User: The target is a PX domain-containing protein from Clupeocephala, possibly just one domain of it, and the binder is a nanobody.

Target: MQEFISVWVRDPRIQKEDFWHAYMDYEICVHTNSLAFTKKSSCVRRRYSEFVWLRQKLQDNALLLVHLPELPPKNPFFSLNNARQISARMEGLRHFLEEIVGSPVLLSDSCLHLFLQSQLSVKKIEACAEGRSRYTVAQAIQNSSSQAQRFGSDENTQEEGETDSG

Starting design: EVQLQESGGGLVQAGGSLRLSCAASGRTFSIYLMGWFRQAPGKEREFVAEIFLLLGNTYYADSVKGRFTISRDNAKNTVYLQMNSLKPEDTAVYYCAARVGIEDPTDYWGQGTQVTVSS

A model of the two together, with the target as the first chain:
């Protein structure tokens, strides 16, 4: 059977942190028969700054073994045709992920899988991948198909302060 | 490097209406959010309304909801604030604002236009 990994980026949304303070995020979906992935199908939401973090993290972990693809522009031009600019950004993000999942070196990185298939923040992805959380990578991914009630055990709530709200 | 020019302010009786305009010029191609703030004498500047140019969403402060409407003219890089059922407490200098760079935002402000609502 031929392995396949399909990734797409869709459904741009404005998420509000407060009046005058908002960001855009995107739905990242994976469909695959590859045994490298914990789930055959998943969708999670990610924002551009999380892609920036992922690129840097994967580059750091890969050192000189591979060179990471470029991301689309950080702040695309917006005008009356913003829909086309948003679509171009989403295609750039899709292409970035497509290149990454096609690299065996990058595909072995736990941060990539947590990014693609878990609801964890980038801080929690780092903690999980470094063995500093109560749950494993596989557990984080298996529990992320639903909302807060199933993700993370109770310990997740004490961390942070860093996370006390979010 | 974005310039904002407000217009449409003035004196109006309570219960009346005004329409403010804000024209953006300069490097407007990266503006993703425009809006209105106001500042009454002796008070801090407060949020009034905003419109996201990316997807068209609008949002309002509770004190003006149902009375004020923000809109845009896609052809002119201009936003409007339609102010209906004006009250004396709406008296303030109204500032147009634009936010550039969705990931590392920078704000630009107009000079303000006075709105005075007499009782």
């Amino acid at each position: 059977m031929q392995e396949f990994i399909s990734v797409w980026v869709r459904d741009p949304r404005i998420q509000k942190e407060d009046f005058w303070h908002a960001y855009m995020d995107y739905e990242i979906c994976v469909h695959t028969n590859s045994l490298a992935f914990t789930k055959k199908s998943s969708c999670v939401r990610r924002r551009y700054s999380e892609f920036v973090w992922l690129r840097q993290k994967l580059q750091d972990n890969a050192l000189l073994l591979v060179h990471l693809p470029e991301l689309p522009p950080k702040n695309p031009f917006f005008s009356l045709n913003n829909a086309r600019q948003i679509s171009a950004r989403m295609e750039g993000l899709r292409h970035f992920l497509e290149e990454i999942v096609g690299s065996p070196v990058l595909l072995s990185d736990s941060c990539l899988h947590l990014f693609l298939q878990s609801q964890l923040s980038v801080k929690k992805i780092e903690a999980c991948a470094e063995g500093r959380s109560r749950y494993t990578v596989a557990q984080a991914i298996q529990n992320s198909s639903s909302q807060a009630q199933r993700f993370g055990s109770d310990e997740n709530t004490q961390e942070e302060g860093e996370t006390d709200s979010g | 490097e974005v310039q904002l020019q407000e217009s449409g302010g003035g004196l109006v009786q309570a219960g009346g209406s005004l329409r403010l305009s804000c024209a953006a010029s300069g490097r407007t191609f990266s503006i993703y959010l425009m809006g209105w703030f106001r500042q009454a004498p002796g008070k801090e500047r407060e949020f009034v309304a905003e419109i996201f140019l990316l997807l068209g969403n609008t949002y309002y402060a509770d004190s003006v909801k149902g009375r004020f409407t923000i809109s845009r003219d896609n052809a002119k890089n201009t936003v409007y604030l339609q102010m209906n059922s004006l009250k004396p407490e709406d008296t303030a200098v109204y500032y147009c604002a634009a936010r550039v760079g969705i990931e590392d935002p920078t704000d630009y402000w107009g000079q303000g236009t006075q709105v005075t609502v007499s009782s």

How does this design sit?

Model: The structures and binding effects here are computed, so they are plausible estimates rather than measurements. Numbering runs sequentially along each chain, without an antibody scheme.

The target's loop residue W20 nestles among the binder's L33, F37, E50, A97, R99 and D107. In CDR2, F52, L54 and L55 cover a patch including target I14, A22 and M24, while E50 forms a salt bridge with target K16. F29 in CDR1 lies along the target's F77 and F78. In CDR3, E103 pairs with target R47 and R89, and D104 with K74.

User: What does G35K do in CDR1?

Model: It is predicted to bind far worse. G35 just grazes target W20, and with lysine the complex cannot be modelled reliably. There is probably no room for a long, charged side chain.

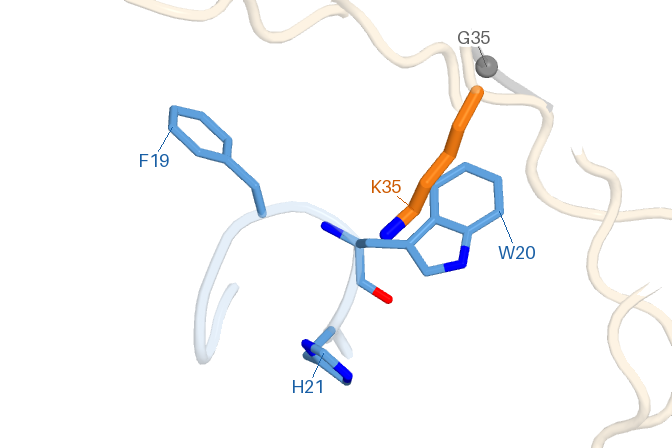
G35K overlaid on the earlier pose near target F19, W20 and H21, with the old side chain gray, the new one orange and target residues blue. Only one of the repeated predictions is pictured each time, with dashes for its possible hydrogen bonds; the text follows the consensus of the predictions, so the two can differ.

User: And L33Q, in the same loop?

Model: This variant ranks better and becomes the working design. Glutamine rests against target W20 as leucine does, while the binder's I102 gains contact with target N75 and R89. A polar amide seems acceptable here, though the local contacts don't explain the gain.

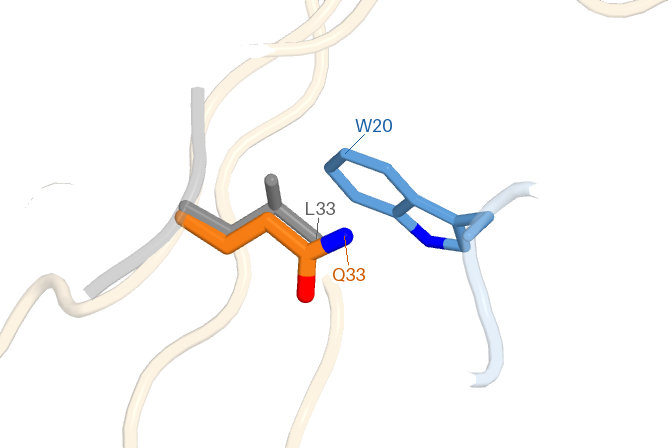
L33Q beside target W20.

User: What about R99L in CDR3?

Model: The calculation strongly disfavors it. Arginine lies against target W20 and hydrogen-bonds to its backbone, whereas leucine yields no dependable model. Losing all side-chain hydrogen bonding may be the cause.

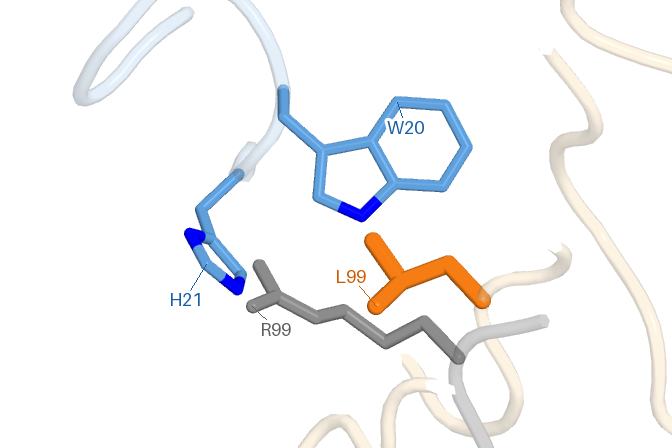
R99L with target W20 and H21.

User: How does Y59Q fare in CDR2?

Model: It ranks about the same, so Y59 stays. Glutamine keeps tyrosine's contact with target K16 and adds F19, while the binder's Q33 hydrogen-bonds to the W20 backbone. The ring appears dispensable.

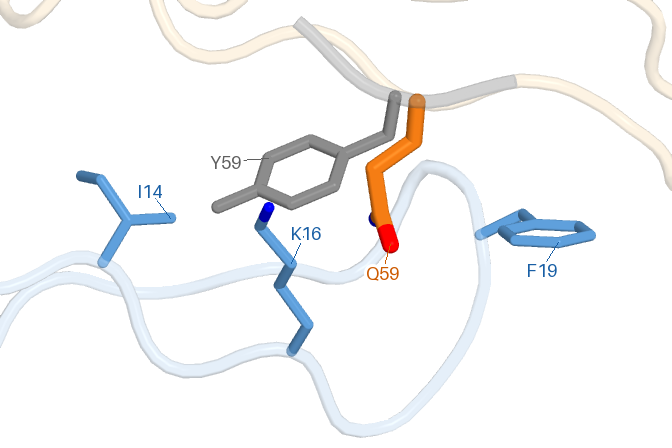
Y59Q with target I14, K16 and F19.

User: What happens with R99T?

Model: It is predicted to boost binding and joins L33Q in the working design. Threonine replaces arginine's packing and backbone bond with its own hydrogen bond to target W20. The binder's Q33 now bonds to the W20 backbone and E50 no longer does. Framework residues F37 and F47 gain contact with target F19 and W20 respectively, while I102 leaves target R89. Given the leucine result, polarity seems to matter more than length or charge.

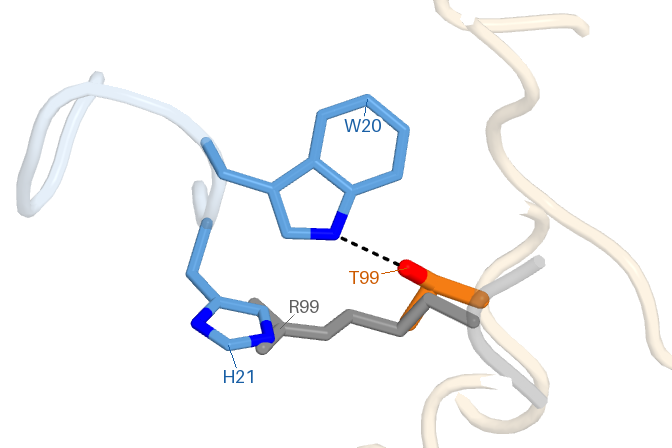
R99T with target W20 and H21.

User: And G101D in CDR3?

Model: Predicted binding is essentially unchanged, and glycine stays. Aspartate turns a glancing contact with target N75 into a fuller one, without evident benefit.

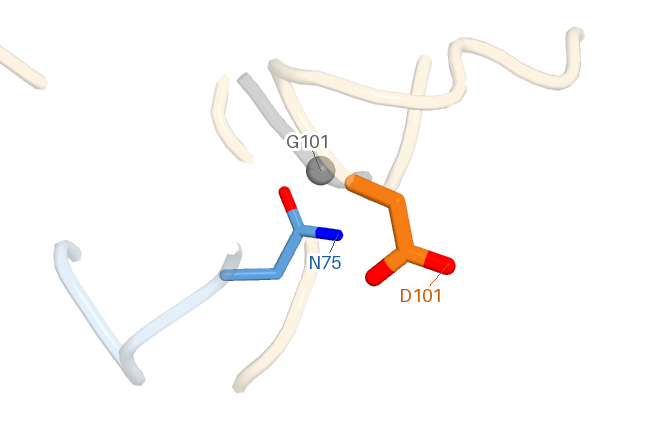
G101D beside target N75.

User: What does Y59T do?

Model: This variant is predicted to bind more weakly. Threonine loses tyrosine's contact with target K16, and the binder's F29 comes away from target F77. Unlike glutamine, threonine is probably too short to reach K16.

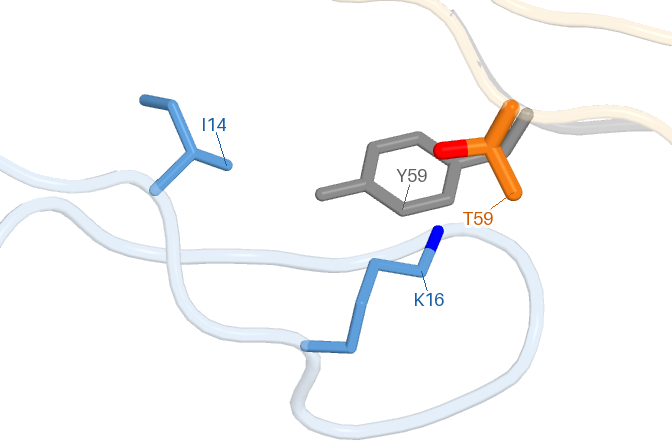
Y59T with target I14 and K16.

User: How about I102Y in CDR3?

Model: It ranks far worse. Both residues touch target M24 and hydrogen-bond to N75 through the backbone, but tyrosine loses isoleucine's contact with F78. Its bulky ring may fit poorly between these hydrophobic side chains.

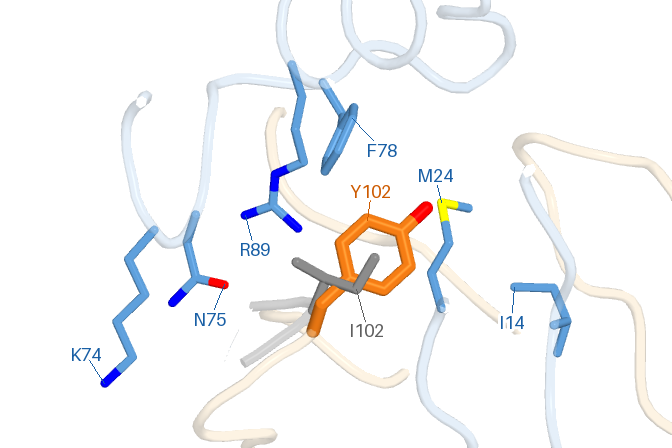
I102Y among target I14, M24, K74, N75, F78 and R89.

User: And Y59R?

Model: The substitution is predicted to diminish binding. Arginine hydrogen-bonds to the backbone of target F19, but puts a positive charge near K16, where tyrosine makes a neutral contact. Repulsion likely outweighs the new bond.

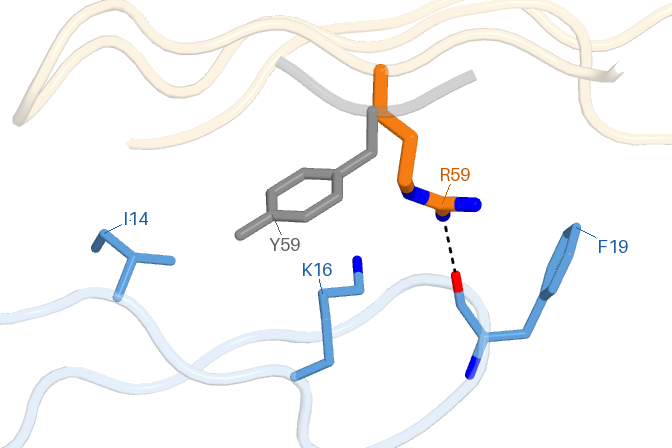
Y59R with target I14, K16 and F19.

User: What comes of Y32L in CDR1?

Model: It is predicted to bind much worse. Tyrosine hydrogen-bonds to the backbone of target A22, while leucine leaves the binder's placement uncertain. Both ring and hydroxyl are gone, so this variant alone cannot say which matters.

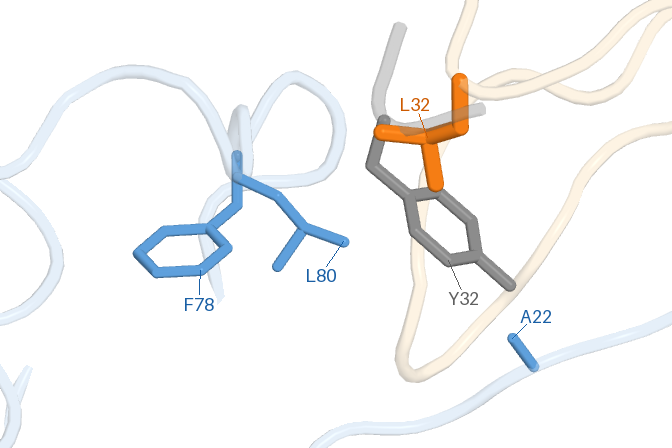
Y32L with target A22, F78 and L80.

User: And S30Y, nearby?

Model: The ranking hardly moves, so serine remains. Serine only brushes target F78, whereas tyrosine leans on P76 and F77. Extra contact with this loop does not necessarily help.

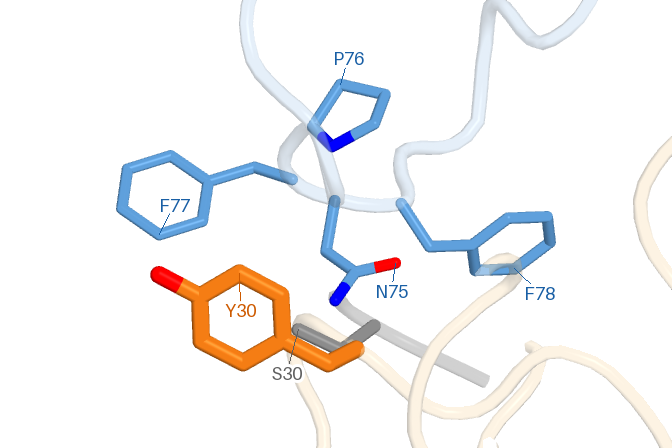
S30Y with target N75, P76, F77 and F78.

User: What does Y32F do?

Model: The calculation favors it, and it enters the working design. Phenylalanine gives up the hydrogen bond to target A22 and settles against I14. The binder's S30 gains a hydrogen bond to the target's P76 backbone, while D107 loses one to H21. Together with Y32L, this suggests the aromatic ring is what counts, and that it suits the hydrophobic patch better without a hydroxyl.

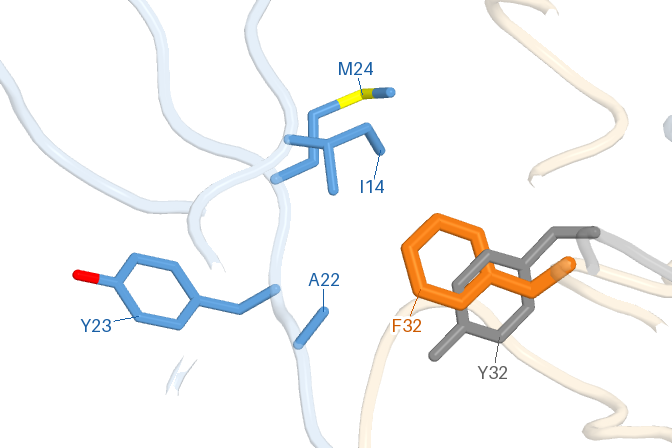
Y32F with target I14, A22, Y23 and M24.

User: How does F29S fare in CDR1?

Model: Binding is predicted to be far weaker. Phenylalanine rests on target F77 and shares a backbone hydrogen bond with F78, but serine gives no trustworthy complex. Serine could still form that bond, so the missing ring is the likelier cause.

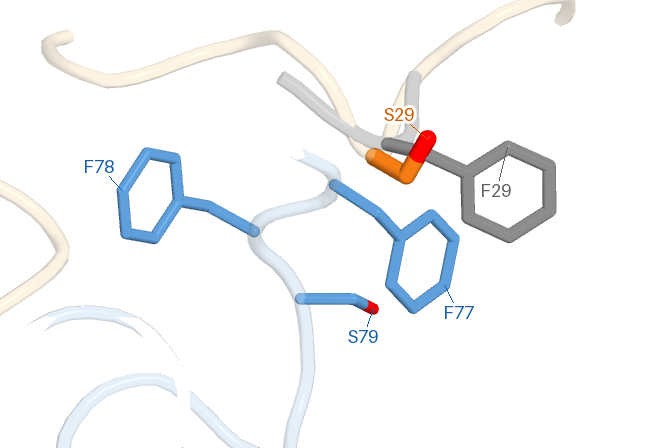
F29S overlaid on the earlier pose near target F77, F78 and S79.

User: What about E50T in CDR2?

Model: It is heavily disfavored by the calculation. Threonine still touches target W20 but loses the salt bridge to K16, and the binder repositions. Its Q33 and Y59 gain contacts with target F19, and D107 with H21, while S30, F37 and F47 lose theirs with P76, F19 and W20 respectively. The charge pair probably helps hold the orientation.

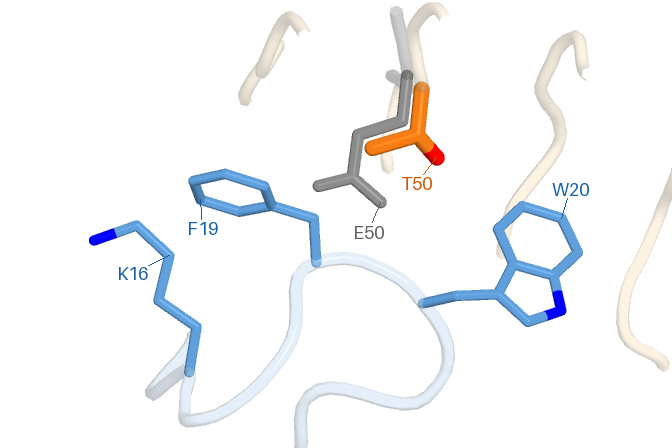
E50T with target K16, F19 and W20.

User: And G101V?

Model: This one ranks much worse. Valine loses glycine's light touch on target N75, and the binder sits differently. Its I102 gains target Y23, but S30, F37 and L54 part from target P76, F19 and F78 respectively. Since aspartate is tolerated, valine's branched, nonpolar shape may be what disturbs the loop.

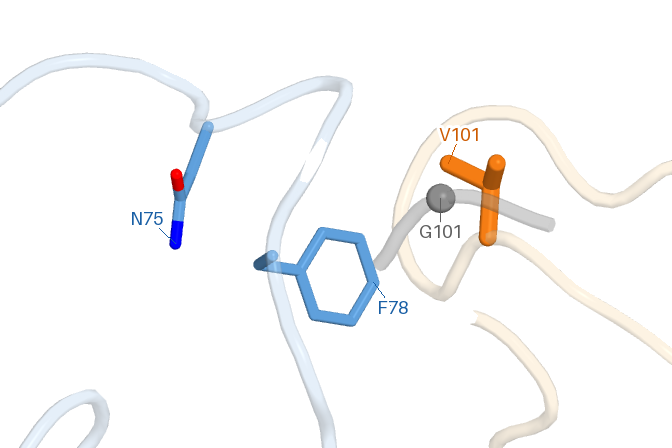
G101V with target N75 and F78.

User: What does A97T do at the base of CDR3?

Model: It is predicted to diminish binding sharply. Alanine sits against target W20, and with threonine no convincing arrangement emerges. Even a little extra bulk probably crowds the tryptophan.

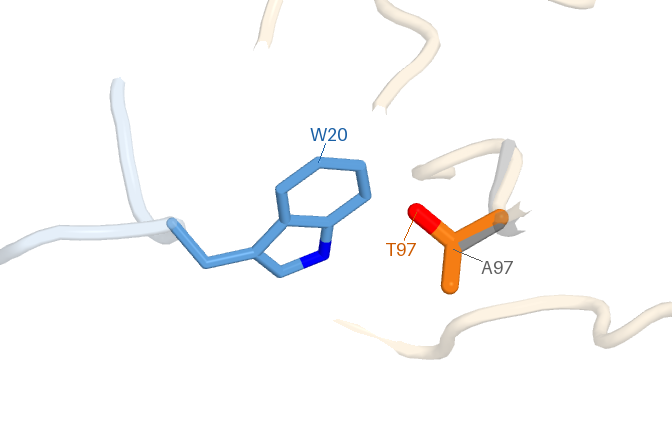
A97T overlaid on the earlier pose beside target W20.

User: And F52L in CDR2?

Model: The variant is predicted to bind worse. Leucine keeps the contacts with target I14 and A22, but the binder's L55 loses target R13 and M24, and S30 loses its bond to P76. New contacts from F32, L54 and P105 to target A22, N82 and H21 respectively do not compensate. The larger ring may support its neighbors better.

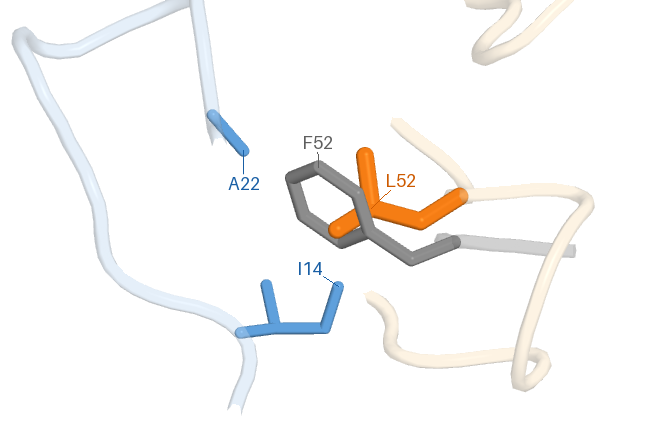
F52L with target I14 and A22.

User: Which design is best overall?

Model: Y32F/L33Q/R99T is predicted to bind far more tightly than the start, with moderate confidence in its modelled interface.

Final design: EVQLQESGGGLVQAGGSLRLSCAASGRTFSIFQMGWFRQAPGKEREFVAEIFLLLGNTYYADSVKGRFTISRDNAKNTVYLQMNSLKPEDTAVYYCAATVGIEDPTDYWGQGTQVTVSS

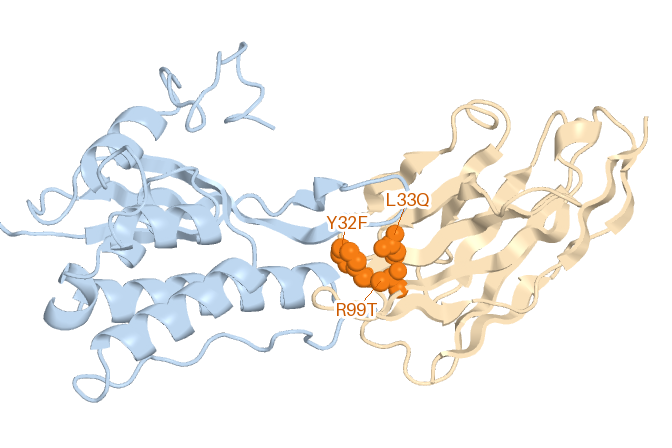
The final complex, with the target pale blue, the binder pale orange and the side chains that differ from the start as orange spheres.

User: What does this target want from a binder?

Model: The predictions favor a snug pocket for target W20, with small residues at binder positions 35 and 97 and polar ones at 33 and 99. Toward the target's I14 and A22 they favor phenylalanines at 32 and 52, and toward F77 and F78, phenylalanine at 29 and isoleucine at 102. Target K16 suits an acidic partner at 50 and a long, neutral neighbor at 59. The salt bridges from E103 and D104 persist in the final design, though no variant tests them.

The calculations argue against extra bulk at 35, 97 or 102, leucine at 99, valine at 101, and a short or positive residue at 59. They also disfavor removing the charge at 50 or the rings at 29, 32 and 52.